# A Nanobody Against a Spider Short-Chain Dehydrogenase

The target is a short-chain dehydrogenase from Araneoidea, possibly one domain of it: MAKFLGKVALITGASSGIGAGTAALFASLGCNLSLTGRNSQNLDKVIKDCKKAAGIDNNIFKVIGDVSKESDMKKILESTLNHFGKLDILATL

The binder is a nanobody, numbered straight along its chain, and it starts as: QVQLQESGGGSVQPGGSLTLSCAASGYTSNIELMGWFRQAPGKENEGVAAIDVDDGSTTYADSVKGRFTISRDNAKDTVYLRMNSLKPEDTAIYYCASLNEIPGVPLLALYWGQGTQVTVSS

The predicted pose of the binder on its target:
């Protein structure tokens, strides 16, 4: 599991049930996260859960967007790359 | 691309045991991590257990530590979830997932199985 420490994971649909569980898993593995979804308040709840799961102060970035729109997906990827400088893991629903 | 098939779900009484299997087929040489998630009615999806394909290290949700064991058979590209001391709150659809390298790019992608039902009740 140590090979995942510090990796950057982009989780789409992160405010949904399966996306939230995915985000929490990668947080527990020591990943930094880019979480995207359409509802900012729901994402804030997921971020809180991910911080608890990580047990460390990992870097979690929130990006609002609709991944079914190509222009939004491009902006989400750009924002993730601008914030972290890389992308290692893509978890799409 | 990889295909994941879960099996071994069913109904058991509290305190019982059950073993789930997840067979990976298709493009399997690029798997980095395999694991189990579960979705109970009215609850958030939860990561249950994961195993690192390279070094065999494992991680577990706190709710299942000491009761569940994940293992892997490299020869068959199959992971198992041995579930002991089952409780009604373990009732869920259990999903296998794999994290795979994408050919030609330095990026990992997550893939999902279809799910298998586990029911723990009297």
């Amino acid at each position: 599991m140590a090979k995942f420490l510090g990796k950057v994971a982009l989780i789409t649909g992160a405010s949904s049930g399966i996306g939230a569980g995915t985000a929490a898993l990668f947080a527990s593995l020591g990943c930094n996260l880019s979480l995207t979804g359409r509802n900012s308040q729901n994402l804030d709840k997921v971020i809180k859960d991910c911080k608890k799961a990580a047990g460390i102060d990992n870097n979690i970035f929130k990006v609002i967007g609709d991944v079914s729109k190509e222009s939004d997906m491009k902006k989400i990827l750009e924002s993730t790359l601008n914030h972290f400088g890389k992308l290692d893991i893509l978890a799409t629903l | 691309q990889v295909q994941l098939q879960e099996s071994g779900g069913g109904s058991v009484q509290p305190g019982g045991s059950l073993t789930l299997s997840c067979a990976a087929s298709g493009y399997t040489s690029n798997i980095e991590l395999m694991g189990w998630f579960r979705q109970a009615p009215g609850k958030e999806n939860e990561g249950v257990a994961a195993i690192d394909v390279d070094d065999g290290s494992t991680t577990y949700a706190d709710s299942v530590k000491g009761r569940f064991t994940i293992s892997r058979d490299n020869a068959k590209d199959t992971v198992y979830l041995r579930m002991n001391s089952l409780k009604p709150e373990d009732t869920a659809i259990y999903y296998c997932a794999s994290l795979n390298e994408i050919p030609g790019v330095p990026l990992l992608a997550l893939y999902w199985g279809q799910g298998t039902q586990v029911t723990v009740s009297s």

Nobody has made or tested any binder described here; the structures and the effects on binding are all computed predictions.

## 1. I51V, D52E, D54T, L108I

Is the binder predicted to bind the target better with I51V, D52E, D54T and L108I? In the starting design, I51 lightly touches the target's M1. D52 hydrogen-bonds to M1's backbone and forms a salt bridge with the target's K3, as does D54. L108 packs on I89 and pairs backbone to backbone with D88 and L90.

No, much worse, by prediction. The model no longer finds a placement it trusts, so there are no new contacts to read. One likely contributor is D54T, which removes a negative charge facing K3, but four mutations share the blame. The starting design remains the running best.

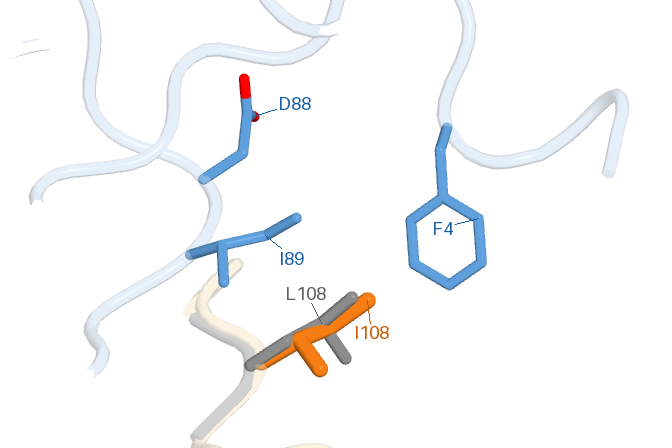
Close-up of L108I, with the old side chain in gray, the new one in orange and the target's F4, D88 and I89 in blue. Throughout, dashed lines are the polar contacts of just the one model drawn; only those that persist from model to model count as bonds in the text.

## 2. T58D, P106T, L107N, L110E

Would it be possible to say how predicted binding shifts, if at all, with T58D, P106T, L107N and L110E? T58 and P106 only graze the target, at M1 and at L87 and D88. L107 packs on L87, D88, I89 and L90. L110 packs on F26 and A91, and its backbone pairs with L90.

It shifts sharply downward, the model predicts, and again no dependable placement emerges. L110E probably hurts by setting a charge among greasy neighbors, though this round can't separate it from the other three. The running best stands.

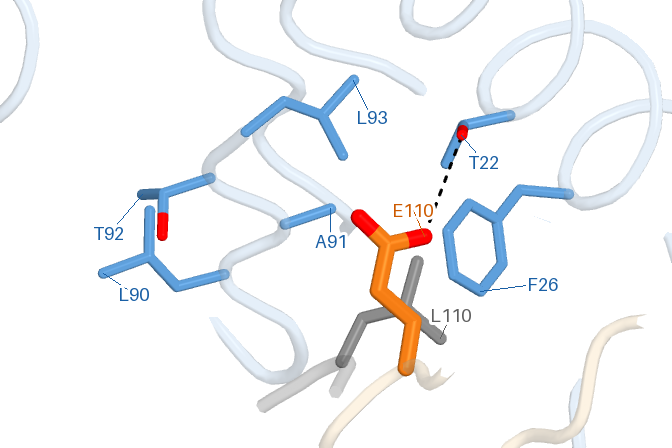
Close-up of L110E, with the target's T22, F26, L90, A91, T92 and L93.

## 3. D55M, T58E, L107V

Briefly: D55M, T58E, L107V and predicted binding? D55 and T58 each make slight contact with M1, while L107 covers the stretch from L87 to L90.

Predicted to impair it, and badly. The complex has no reliable modelled position. Valine is smaller than leucine, so L107V may cover less of that stretch, but the mutations at 55 and 58 came along too. Nothing is carried forward.

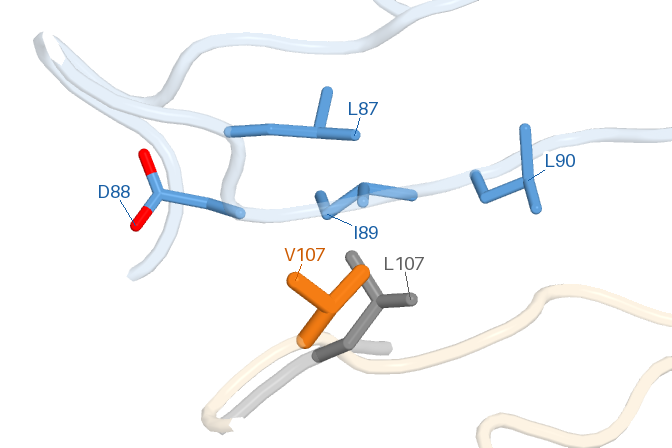
Close-up of L107V, with the target's L87, D88, I89 and L90.

## 4. N30D, S57A, L108M, A109K

Is the binder predicted to bind better with N30D, S57A, L108M and A109K? N30 has no lasting contact with the target. S57 hydrogen-bonds to M1's backbone, L108 sits on I89 with its backbone paired to D88 and L90, and A109 brushes L90.

Yes, better, according to the prediction. M108 keeps the backbone pairing and now packs on F4 and K7 as well as I89. K109 reaches T92 lightly, while A57 gives up the hydrogen bond and only skims M1. Perhaps methionine's longer side chain finds more surface to cover, though the gain belongs to the group. All four mutations enter the running best.

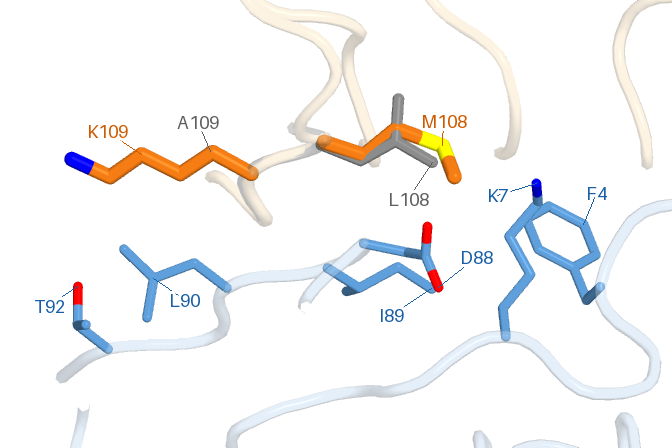
Close-up of L108M and A109K, with the target's F4, K7, D88, I89, L90 and T92.

## 5. I51S, D55A, A57G, L107I

How does predicted binding shift, if at all, with I51S, D55A, A57G and L107I? I51, D55 and A57 all touch M1 lightly. L107 still packs on L87, D88, I89 and L90.

It shifts downward in the computed ranking. I107 holds on to L87 alone, A55 loses its touch on M1, and S51 and G57 still graze it. Isoleucine is as greasy as leucine but branches differently, so shape may matter at 107. The other three mutations can't be ruled out, and the running best is unchanged.

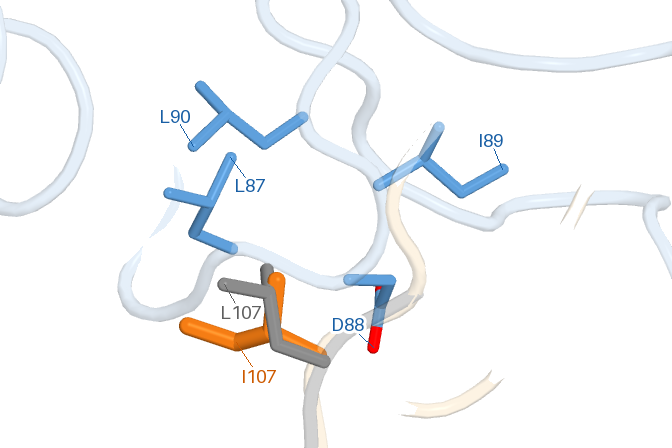
Close-up of L107I, with the target's L87, D88, I89 and L90.

## 6. P106N, M108E

Briefly: P106N, M108E and predicted binding? P106 lightly meets L87 and D88. M108 packs on F4, K7 and I89 and holds its backbone pairing with D88 and L90.

Impairs it, the model expects. Yet E108 gains a salt bridge with K7, and keeps both the pairing and the packing on I89. What it loses is F4, and N106 loses D88. The new charge pair perhaps doesn't repay the lost greasy contact. Both mutations are dropped.

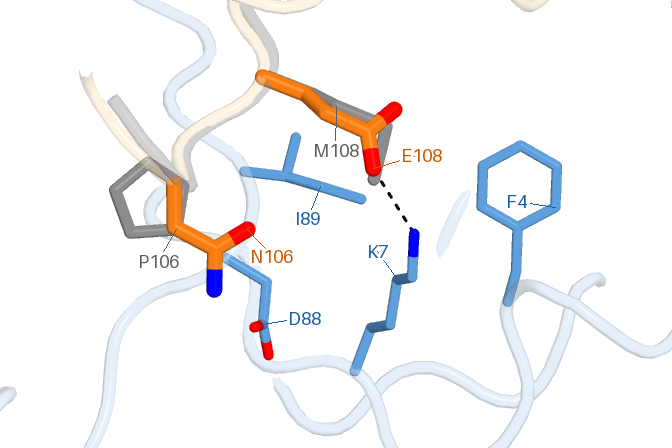
Close-up of M108E and P106N, with the target's F4, K7, D88 and I89.

## 7. D52Y, L107H

Is the binder predicted to bind better with D52Y and L107H? In the running best, D52 packs on M1 and keeps its salt bridge with K3, while L107 spans L87 to L90.

No, far worse, by prediction. Y52 packs on K3 and F4 but can't supply the lost negative charge. D55 picks up a salt bridge with K3, while E32 loses both its salt bridge and its backbone hydrogen bond there. The binder's L33 also comes off M1, and H107 no longer packs on I89. Losing an acid beside K3 is a plausible part of the cost. The running best holds.

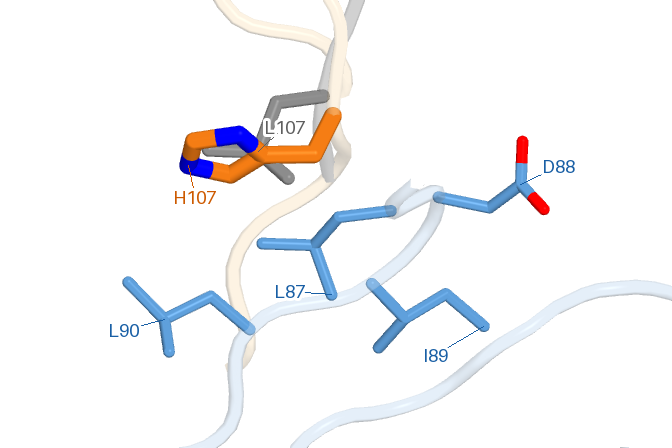
Close-up of L107H, with the target's L87, D88, I89 and L90.

## 8. D54R, L110R

How does predicted binding shift, if at all, with D54R and L110R? D54 forms a salt bridge with K3. L110 packs on F26 and A91, its backbone paired with L90.

It shifts far downward in the prediction, with no credible placement left. R54 would bring a positive charge toward the positive K3, where repulsion is likely; R110 may add its own trouble. Neither mutation is kept.

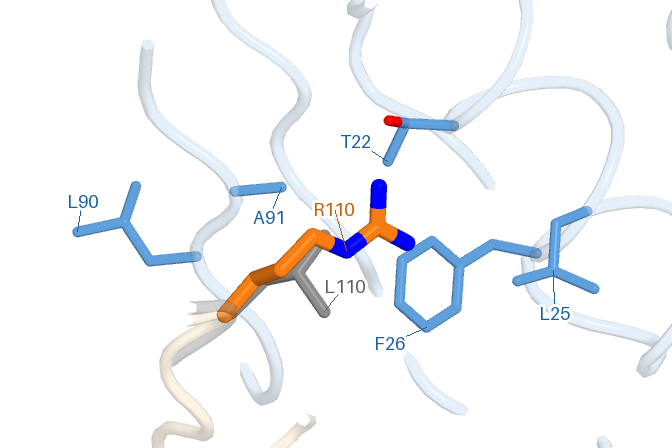
Close-up of L110R, the variant laid onto the earlier design's pose, with the target's T22, L25, F26, L90 and A91.

## 9. L33S, K109T

Briefly: L33S, K109T and predicted binding? L33 packs on M1 and F4, and K109 lightly touches L90 and T92.

Impairs it severely, the model predicts, and the binder's position can't be pinned down. Serine is small and polar, so S33 probably offers M1 and F4 little to pack against. K109T is a lesser suspect, not a cleared one. The running best stays.

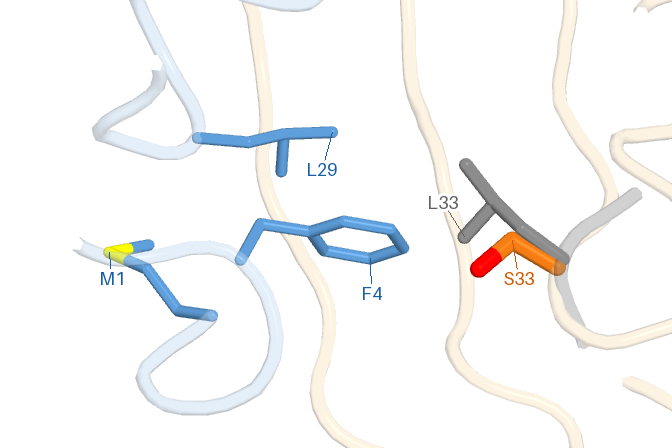
Close-up of L33S, with the target's M1, F4 and L29.

## 10. T59N, L99F

Is the binder predicted to bind better with T59N and L99F? T59 packs on M1. L99 packs on F4, F26 and I89.

No, much worse, as computed. There are new contacts: N59 hydrogen-bonds to S28 and packs on L29, and F99 packs on T22, L25 and F26. But F99 gives up F4 and I89, L107 loses D88, and M108 loses K7 and its backbone pairing with D88. A bulky ring at 99 may push its neighbors aside, though N59 moved as well. Neither mutation is carried forward.

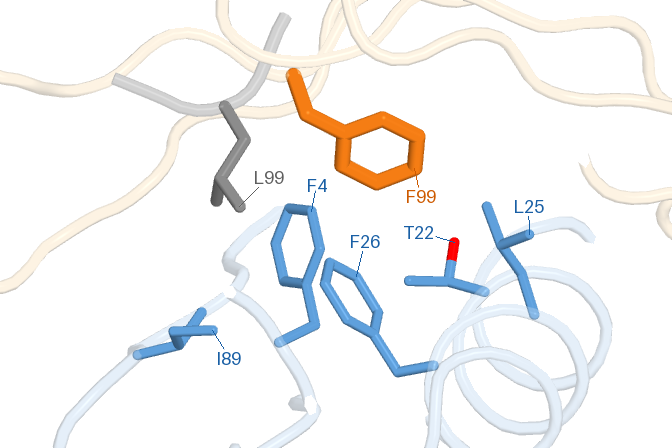
Close-up of L99F, with the target's F4, T22, L25, F26 and I89.

## 11. I31S, L110F

How does predicted binding shift, if at all, with I31S and L110F? I31 has no steady contact with the target. L110 packs on F26 and A91 and pairs with L90 through its backbone.

It shifts upward, the model predicts. F110 keeps all of that and adds T22, and the binder's W112 now packs on A91 and T92. L107 does lose L90, and M108 loses F4. The larger aromatic side chain probably fills this greasy patch better, although I31S came with it. Both mutations join the running best.

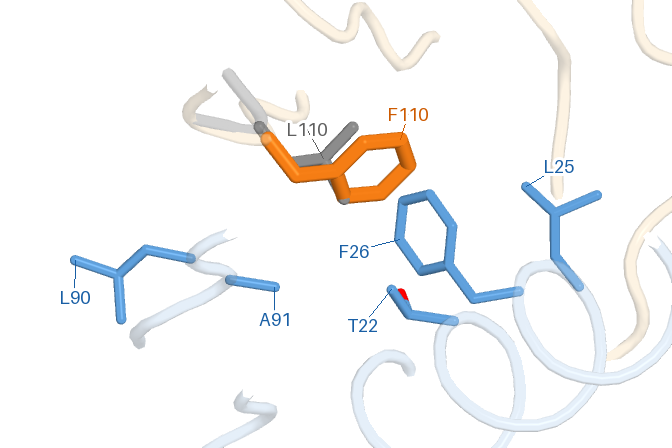
Close-up of L110F, with the target's T22, L25, F26, L90 and A91.

## 12. V53T, T58A, E101P

Briefly: V53T, T58A, E101P and predicted binding? In the running best, none of the three old residues holds a steady contact with the target.

Improves it, by prediction. T53 now brushes K3, while A58 and P101 still touch nothing steadily. So little contact doesn't explain the gain. All three mutations are carried forward.

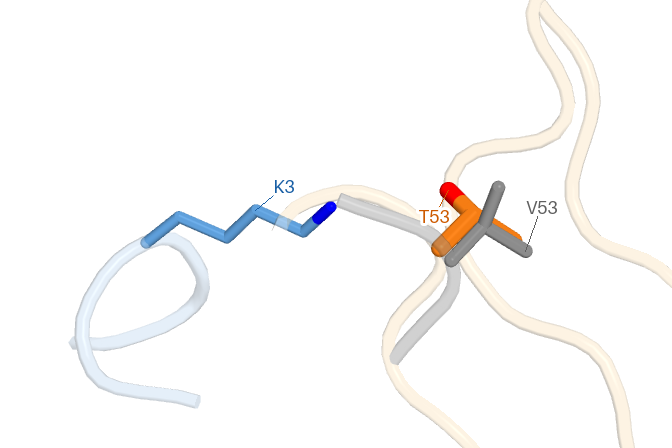
Close-up of V53T, with the target's K3.

## 13. T53V, A58T, V105R, F110L

Is the binder predicted to bind better with T53V, A58T, V105R and F110L? Three of these restore starting residues. T53 brushes K3, A58 and V105 make no steady contact, and F110 packs on T22, F26 and A91 with its backbone paired to L90.

No, worse, in the model's estimate. L110 loses T22, and W112 loses its hydrogen bond to T22 and its packing on A91 and T92. V53 lets go of K3, T58 grazes M1, and R105 reaches nothing. The smaller leucine likely leaves the patch less filled, but the other changes share the result. The running best stays.

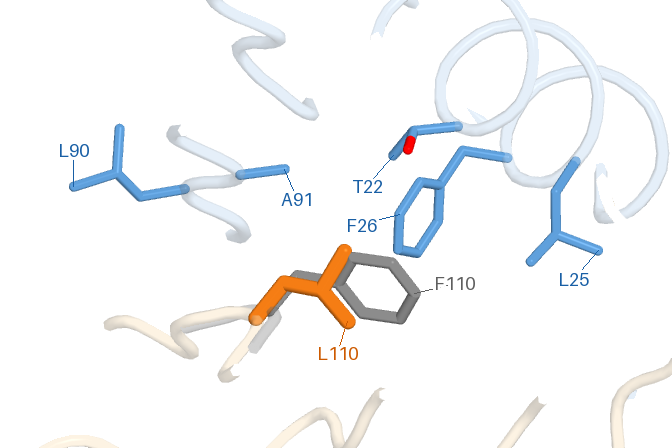
Close-up of F110L, with the target's T22, L25, F26, L90 and A91.

## 14. T53R, A57L, L99M, L107Y

How does predicted binding shift, if at all, with T53R, A57L, L99M and L107Y? T53 brushes K3 and A57 skims M1. L99 packs on F4, F26 and I89, and L107 on L87, D88 and I89.

It shifts far downward, by prediction. M99 keeps every contact and L57 still skims M1, but R53 loses K3. Y107 trades I89 for L90, M108 comes off I89, and E32 loses its backbone hydrogen bond to K3. Tyrosine's bulk and polar group may suit 107 poorly. Nothing is kept.

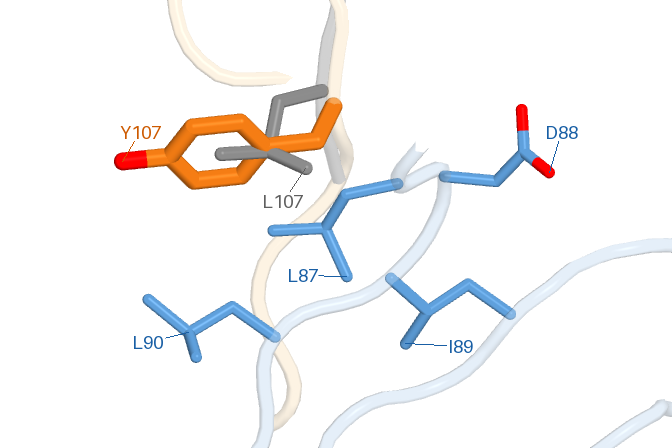
Close-up of L107Y, with the target's L87, D88, I89 and L90.

## 15. L33F, M108Y, F110L

Briefly: L33F, M108Y, F110L and predicted binding? L33 packs on M1 and F4. M108 packs on I89 and pairs with D88 and L90, and F110 covers T22, F26 and A91.

Impairs it badly, the model expects. F33 swaps M1 for F26, while Y108 keeps its predecessor's contacts. L110 loses T22, and W112 again loses T22, A91 and T92. The smaller side chain at 110 probably contributes, with L33F and M108Y still under suspicion. The running best is unchanged.

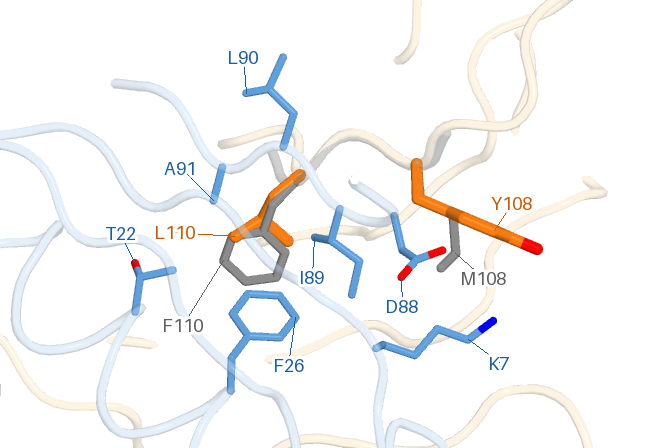
Close-up of F110L and M108Y, with the target's K7, T22, F26, D88, I89, L90 and A91.

## 16. I51L, L99P, F110Y

Is the binder predicted to bind better with I51L, L99P and F110Y? I51 touches M1 lightly, L99 packs on F4, F26 and I89, and F110 packs on T22, F26 and A91.

No, far worse, by prediction, and the model can't settle where the binder sits. Proline is smaller than leucine and probably covers less at 99. F110Y adds a polar group in a greasy place, and the two effects can't be separated here. All three mutations are dropped.

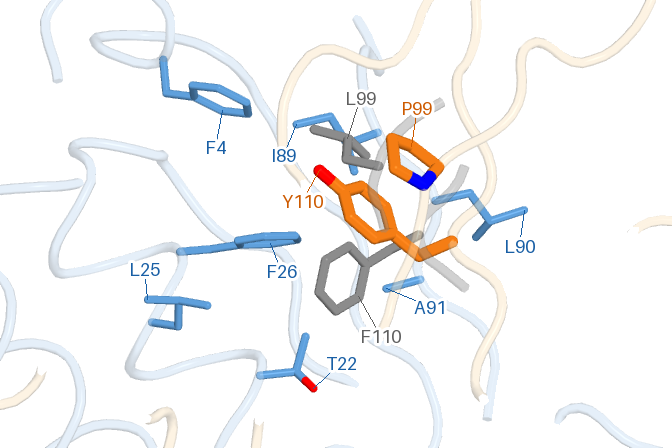
Close-up of F110Y and L99P, with the target's F4, T22, L25, F26, I89, L90 and A91.

## 17. I51P, L107M

How does predicted binding shift, if at all, with I51P and L107M? I51 touches M1 lightly, and L107 packs on L87, D88 and I89.

It shifts far downward in the prediction. P51 loses M1 and M107 loses I89. F110 gains L25, but E32 loses its backbone hydrogen bond to K3, and L33 comes off both M1 and F4. Methionine is greasy too, so greasiness alone doesn't seem to be enough at 107, though I51P may be doing much of the damage. The running best stands.

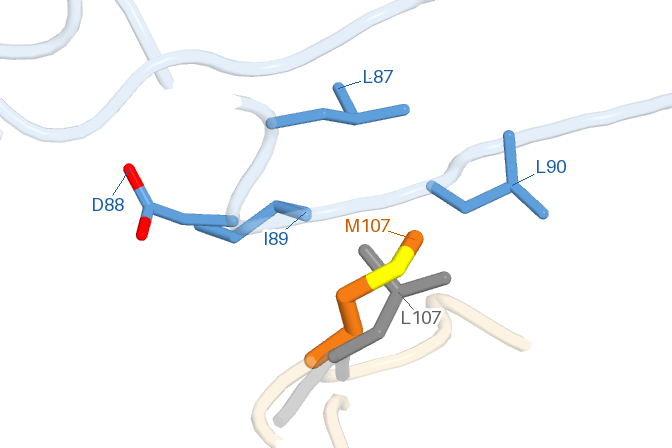
Close-up of L107M, with the target's L87, D88, I89 and L90.

## What this target wants from a binder

The overall best is the design that emerged from round 12, predicted to bind far better than the start: QVQLQESGGGSVQPGGSLTLSCAASGYTSDSELMGWFRQAPGKENEGVAAIDTDDGAATYADSVKGRFTISRDNAKDTVYLRMNSLKPEDTAIYYCASLNPIPGVPLMKFYWGQGTQVTVSS

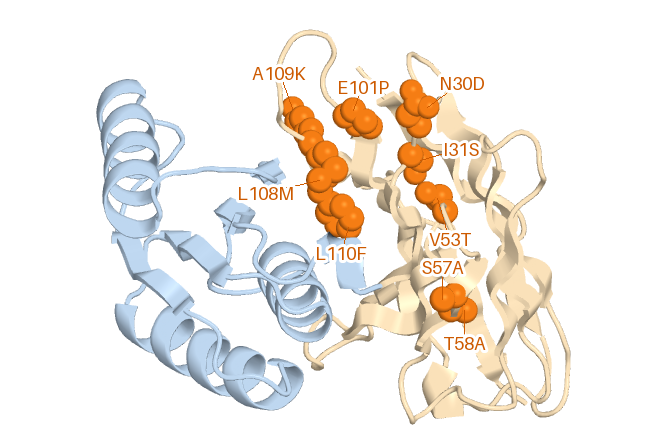
The whole final complex, with the target in pale blue, the binder in pale orange and the side chains that differ from the start as orange spheres.

What do the predictions favor? First, acids around the target's K3: E32, D52 and D54. Replacing D52 or D54 always came in a losing set, even when D52E kept the charge. E32 was never varied.

Second, greasy side chains of the right size. L33 and L99 serve M1, F4, F26 and I89, and every replacement tried there sat in a losing set. L107 has the longest such history: N, V, I, H, Y and M all lost, always in company. At 108, methionine is favored over leucine only as part of a group; I, E and Y fared worse in theirs, though E and Y kept the backbone pairing with D88 and L90.

Third, an aromatic, nonpolar residue at 110, against T22, F26 and A91. Phenylalanine arrived with a predicted gain, and both returns to leucine came with losses, as did E, R and Y. W112 beside it seems to benefit, but was never varied itself.

What to avoid? The predictions disfavor positive charge facing K3, and charged or polar groups in the greasy patch around 110. Positions with little contact, such as 53, 58 and 101, can still accompany a predicted gain that the contacts don't explain. Since no mutation was tried alone, each of these lessons is a lead to test.